User: The target is a YbgC/FadM family acyl-CoA thioesterase from Bacteroidota. What site does this 80-residue minibinder occupy?

Target: MLSSTTTHRVRYGETDQMGYLYYGRYAMLYEIGRVEMLRDIGLSYASMEAEHGVMMPVMSLNQRFVRPGRYDELLTIETTLRRLPVDTITFHVEIRNEKGKLVNGGSVKLCFVEVASGRTTAAPDYLLEKLRPHFED

Starting binder: SAIVRNIWQLMDAIVKAAGARPIKSASVDMYIDGDRIRIDGRVILVSGRHFKGRALGRFANPHTIVDIVITFEEDFSPHN

Predicted complex (target, then binder):
Amino acid sequence: MLSSTTTHRVRYGETDQMGYLYYGRYAMLYEIGRVEMLRDIGLSYASMEAEHGVMMPVMSLNQRFVRPGRYDELLTIETTLRRLPVDTITFHVEIRNEKGKLVNGGSVKLCFVEVASGRTTAAPDYLLEKLRPHFED
Amino acid sequence: SAIVRNIWQLMDAIVKAAGARPIKSASVDMYIDGDRIRIDGRVILVSGRHFKGRALGRFANPHTIVDIVITFEEDFSPHN
């Protein structure tokens, strides 16, 4: 499997009056996590779109809110790809606070769409080539 | 991305309707038919109350969703 870790400090503008990170903001943290994982293997959403004509829209998102994220905390975003994609790609995400406690956990599933046609497609070969070394048996 | 932004908007609407009560879990599913998008959401509060919501929209281009309508209600049926 492939795992990637990045951090995010909770900003004042992201919190409610109690200093808790807005519930809707966690979806952006999931996006940050998968974008950074792709960057770790030499890809980005921009390069996939501009050079390969493929987008990855979200199909489904599932989240559990275990503990609040708080203003000025440094959250650790751990993103895991458990298997090679075929027609969809699923990332598992765990977000932990500075004490190592789970704040939020879940998964996001994305499909592959050709920009020119708007039609769904299988995981592109250039992506599979970058991913496959991490899934060798 | 426009889809992630619309998920935020749906979550914010549900939180406001629930009176900022703690959320235990949330899930969303997205359906695309032509240029139309539907996002179905479910939220379970720590109290055990369930909410369901829907965001409807239309792609003006691959990166932009317009004509957004968000509705939601408490769901008194625990299997939904």

Reply: The site combines a strand, target Met59 to Phe65, with nearby loops and a helical surface bearing Tyr23, Gly24, Met28 and Glu31. The binder's first strand pairs with the target strand through backbone hydrogen bonds, while its first helix lies against the helical surface. All structures and binding effects here are computed, and none has been tested experimentally.

User: With the start as the baseline, what do binder substitutions Ala26→Thr and Ser27→Val do?

Reply: Predicted affinity decreases. In the binder's first strand, Ala26 pairs with target Gln63 and rests against Phe65, while Ser27 meets target Asn62. The variant cannot be placed reliably, so crowding by the branched side chains is only a possibility.

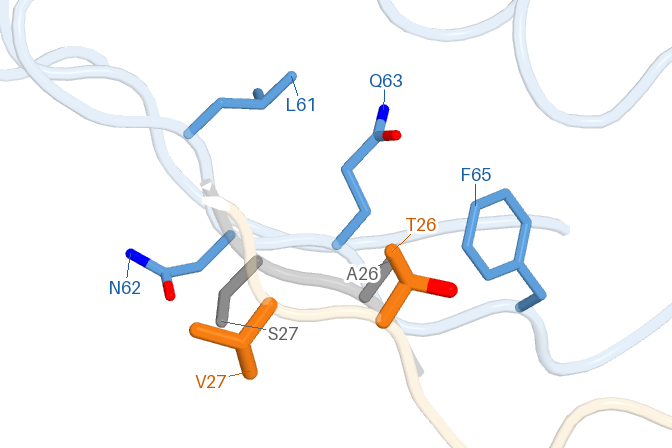
Ala26→Thr and Ser27→Val on the baseline pose, with old side chains gray, new ones orange, and target Leu61, Asn62, Gln63 and Phe65 blue. Here and below, any dashes link polar atoms that lie close in one sampled model; the description keeps to bonds found in a majority of the models.

User: What about Trp8→Met?

Reply: This variant scores far above the start and becomes the baseline. In the first helix, Met8 keeps tryptophan's contacts with target Gly24 and Met28 and adds Arg25. A slimmer, flexible side chain probably fits this surface better, even though binder Ser27 and Val28 lose some packing.

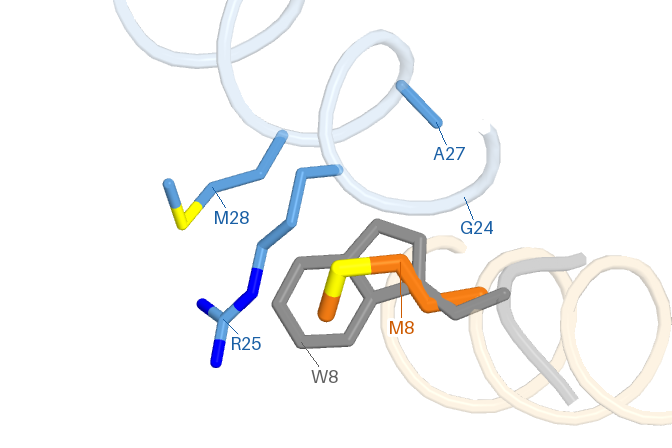
Trp8→Met beside target Gly24, Arg25, Ala27 and Met28.

User: And Ser25→Glu with Ser27→Lys?

Reply: The pair is predicted to be tolerated, with no clear gain, so the baseline stays. Binder position 25 only grazes the target strand either way. Lys27 makes fuller contact with target Asn62, to no evident benefit.

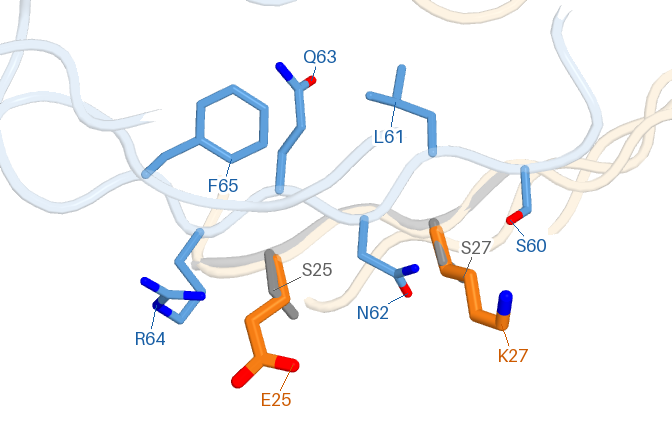
Ser25→Glu and Ser27→Lys along target Ser60 to Phe65.

User: How do Ser1→Asn, Ser25→Arg and Ala26→Gly fare?

Reply: The modelled interface deteriorates sharply. Asn1 loses serine's hydrogen bonding to target Glu31, and Arg25 hardly engages. The binder shifts: its residue 26 pairs with target Phe65 instead of Gln63, which now pairs with binder Val28. Losing alanine's methyl may let the strand slip, though that substitution is not isolated.

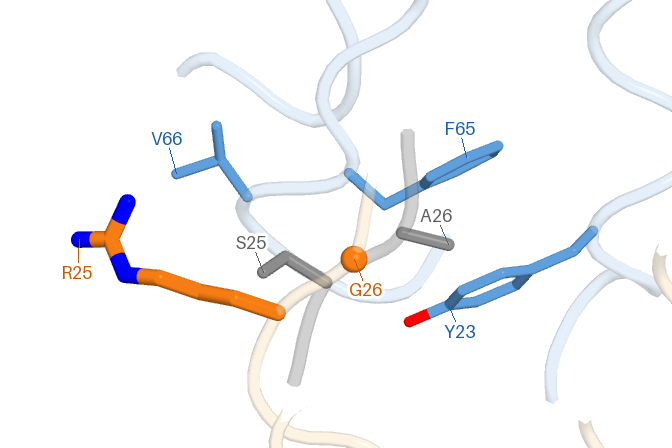
Ala26→Gly and Ser25→Arg near target Tyr23, Phe65 and Val66, with the old binder laid onto the new pose.

User: What happens with Pro22→Tyr, Ser27→Tyr and Val28→Ile?

Reply: Predicted affinity is lower than the baseline's. Tyr22, in a binder loop, only skims the target, while Tyr27 and Ile28 add packing against target Asn62 and Leu61, respectively. These contacts do not explain the decline.

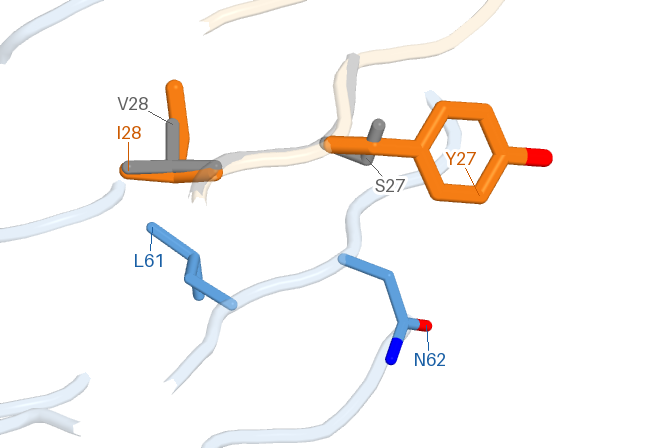
Val28→Ile and Ser27→Tyr beside target Leu61 and Asn62.

User: And Ala26→Ser with Ser27→Leu?

Reply: This variant scores far below the baseline. The binder sits differently, and neither new residue holds a stable contact, so alanine's links to target Gln63 and Phe65 are gone. A polar hydroxyl may suit that aromatic neighbor poorly, but leucine could also contribute.

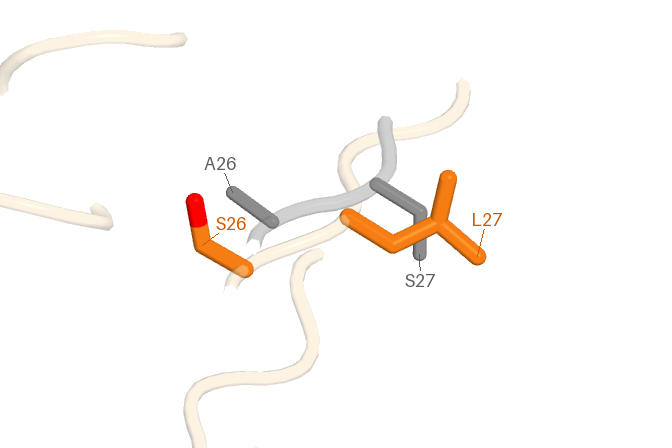
Ala26→Ser and Ser27→Leu, with the old binder laid onto the new pose.

User: What do Met8→Gln and Arg21→Lys do?

Reply: Predicted affinity is about unchanged, and the baseline keeps Met8. Gln8 still lies against target Gly24 and Met28, though not Arg25, and binder loop position 21 still just brushes target Tyr23. Glutamine is also slender and flexible, suggesting that shape matters more than hydrophobicity here.

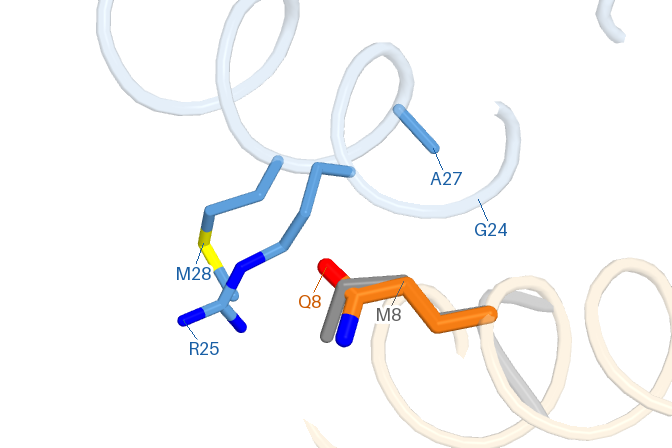
Met8→Gln beside target Gly24, Arg25, Ala27 and Met28.

User: How about Met30→Lys?

Reply: It is predicted to be severely damaging. Met30, in the binder's first strand, nestles against target Val58 and Met59 and pairs with the latter's backbone. With lysine, no dependable pose emerges, plausibly because burying a charge against this nonpolar patch is costly.

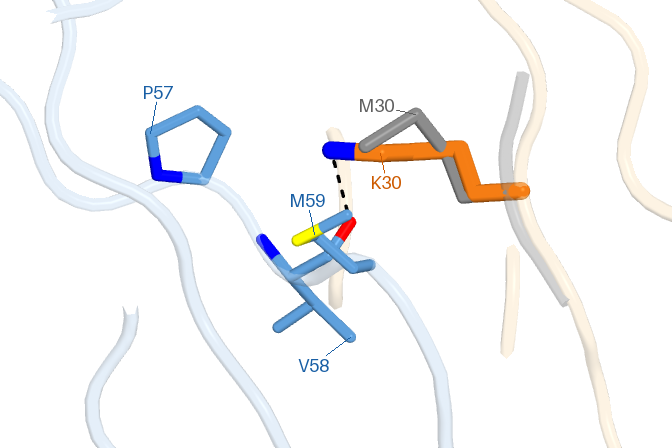
Met30→Lys near target Pro57, Val58 and Met59.

User: And Arg21→Phe with Lys24→Ile?

Reply: Predicted affinity decreases steeply. Binder position 21 remains at the fringe of target Tyr23, and Ile24 keeps lysine's backbone pairing with target Phe65, so the contacts offer no explanation. Trading positive charges for hydrophobic groups with little to pack against may be unfavorable.

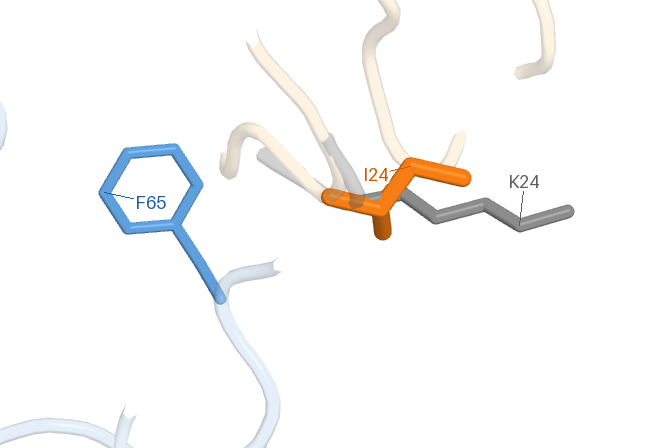
Lys24→Ile beside target Phe65.

User: What comes of Ile3→Glu, Lys24→Gln and Val28→Leu?

Reply: The variant scores below the baseline. In the helix, Glu3 keeps isoleucine's contact with target Pro57 and adds packing and a hydrogen bond to Val58. Binder Gln24 preserves strand pairing, and Leu28 gains packing against target Leu61. Removing water from glutamate might outweigh these gains, but the cause is unresolved.

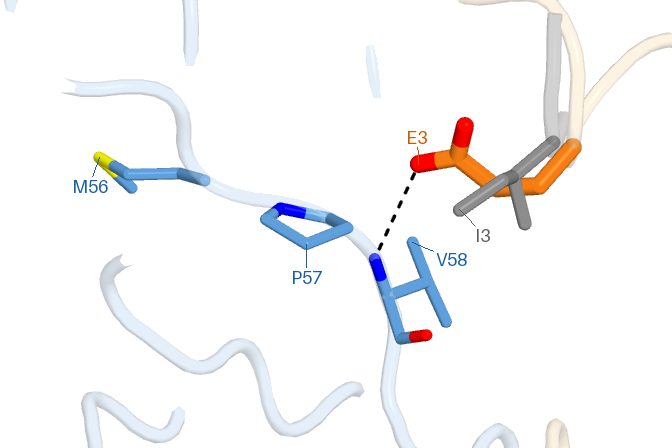
Ile3→Glu near target Met56, Pro57 and Val58.

User: What about Ser1→Lys, Met30→Val and His63→Phe?

Reply: Together they score level with the baseline and are not kept. Val30 preserves methionine's contacts with target Val58 and Met59. Lys1 gives up hydrogen bonding to target Glu31, and binder Phe63 touches target Glu49 without histidine's hydrogen bond. Those bonds may matter little, or valine may offset their loss.

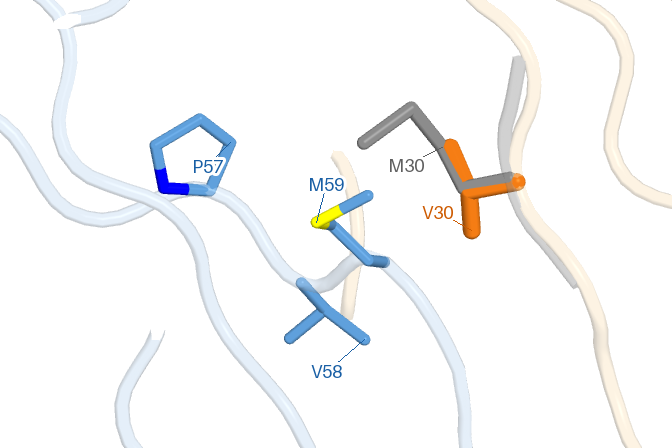
Met30→Val beside target Pro57, Val58 and Met59.

User: How do Ile23→Val and Val28→Phe fare?

Reply: Predicted affinity increases, and both join Met8 in the baseline. Val23 retains the binder loop's contacts with target Tyr23 and Phe65, while Phe28 adds packing to its backbone pairing with target Leu61. In the helix, Met11 now meets target Tyr23 and Phe65, and Asp12 hydrogen-bonds to target Gly24. The pair may seat the helix better, though neither substitution can be credited alone.

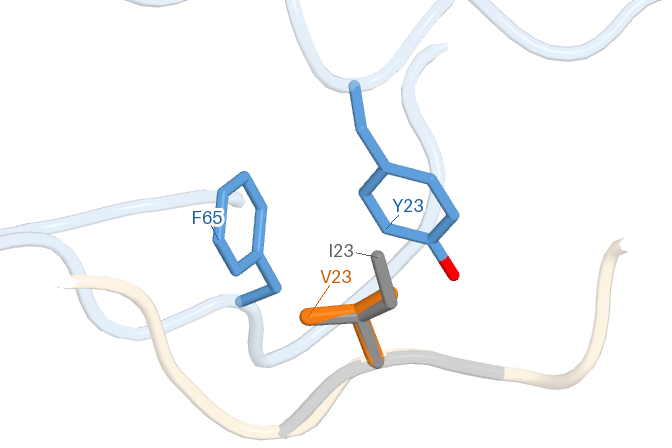
Ile23→Val beside target Tyr23 and Phe65.

User: And Met11→Trp?

Reply: Predicted affinity is much lower. Met11 fits against target Tyr23, Gly24 and Phe65, whereas Trp11 finds no lasting contact. Binder Met8 also loses target Gly24, suggesting that the bulky ring displaces the helix.

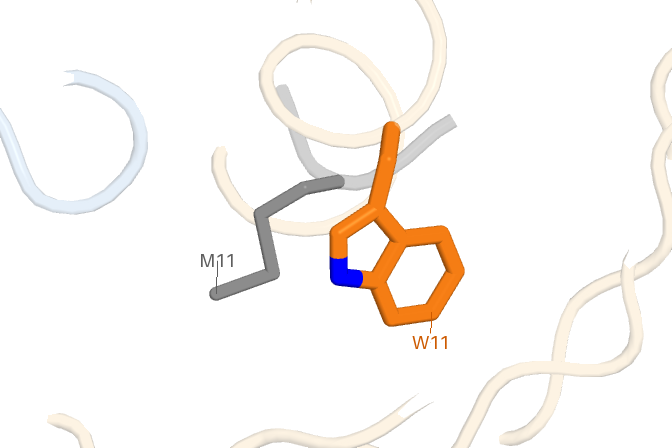
Met11→Trp, with the old binder laid onto the new pose.

User: What do Ile3→Lys and Phe28→Leu do?

Reply: The modelled interface deteriorates greatly. Leu28 keeps the backbone bond to target Leu61 but loses the ring's packing, while Lys3 still touches target Pro57. Either the lost packing or a charge beside nonpolar proline could be responsible.

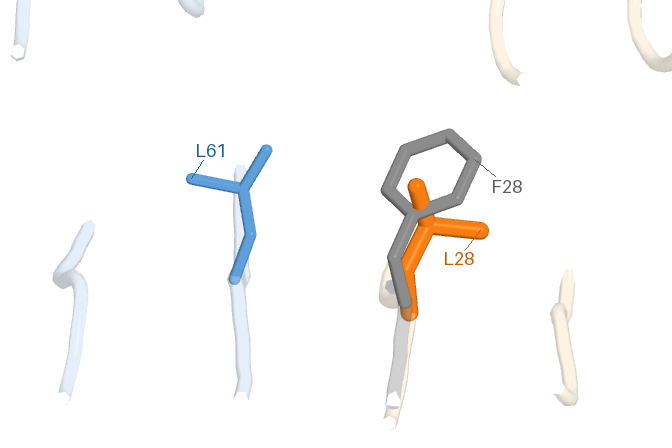
Phe28→Leu beside target Leu61.

User: How about Lys24→Leu with Ala26→Tyr?

Reply: The pair is predicted to be highly damaging. The original residues pair with target Phe65 and Gln63, but the variant has no trustworthy placement. Tyrosine may be too large for alanine's space, and replacing lysine may add to the cost.

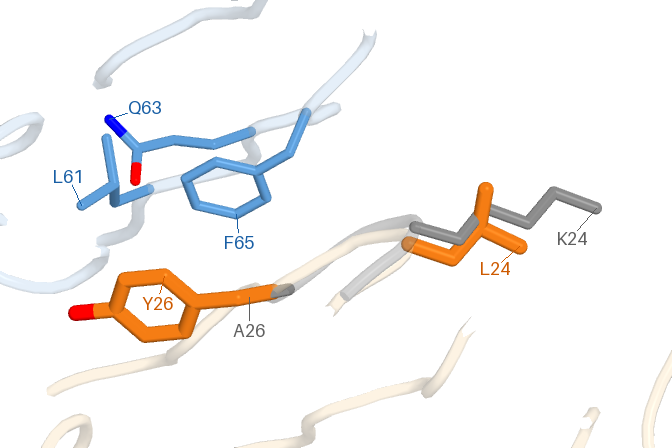
Ala26→Tyr and Lys24→Leu near target Leu61, Gln63 and Phe65.

User: And Asn6→Leu, Met30→Val and Phe72→Ala?

Reply: The modelled interface improves, making this the baseline. Val30 again holds methionine's contacts with target Val58 and Met59, while binder Asp12 loses its bond to target Gly24. Binder positions 6, in the first helix, and 72, in the fifth strand, have no persistent target contact before or after. The contacts leave the gain unexplained, though leucine's preference for helices and valine's for strands might help the fold.

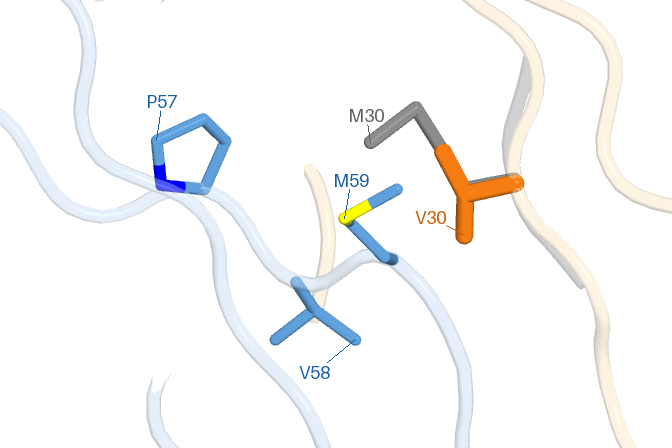
Met30→Val against target Pro57, Val58 and Met59.

User: Which design ranks highest overall?

Reply: That variant does, scoring far above the start with a confidently predicted interface. It carries Asn6→Leu, Trp8→Met, Ile23→Val, Val28→Phe, Met30→Val and Phe72→Ala.

Final binder: SAIVRLIMQLMDAIVKAAGARPVKSASFDVYIDGDRIRIDGRVILVSGRHFKGRALGRFANPHTIVDIVITAEEDFSPHN

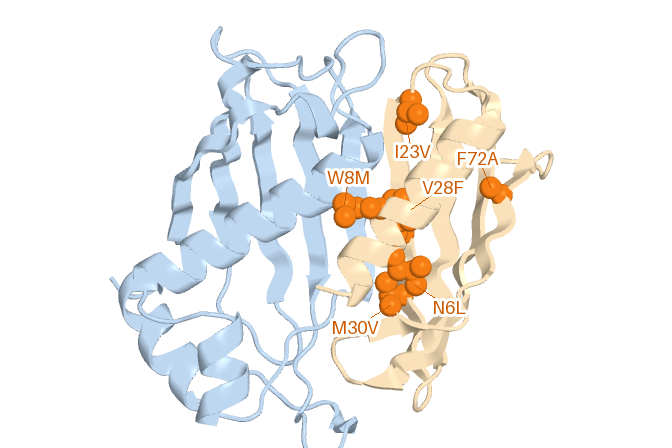
The final complex, with the target pale blue, the binder pale orange and side chains that differ from the start as orange spheres.

User: What does this target want from a binder?

Reply: The predictions favor a strand paired with target Met59, Leu61, Gln63 and Phe65. On the binder, that strand presents small Ala26, aromatic Phe28 and nonpolar valine or methionine at position 30. Beside it, they favor slender, flexible helix residues: methionine or glutamine at position 8 against target Gly24 and Met28, and Met11 joining loop residue Val23 against target Tyr23 and Phe65.

They disfavor tryptophan at binder positions 8 and 11 and lysine at 30. Less certainly, because the substitutions come in groups, they argue against replacing binder Ala26 or Lys24, or putting a charge at position 3. Extra contacts alone do not reliably raise predicted affinity, so side chains should suit the space and polarity of their surroundings while preserving the strand pairing.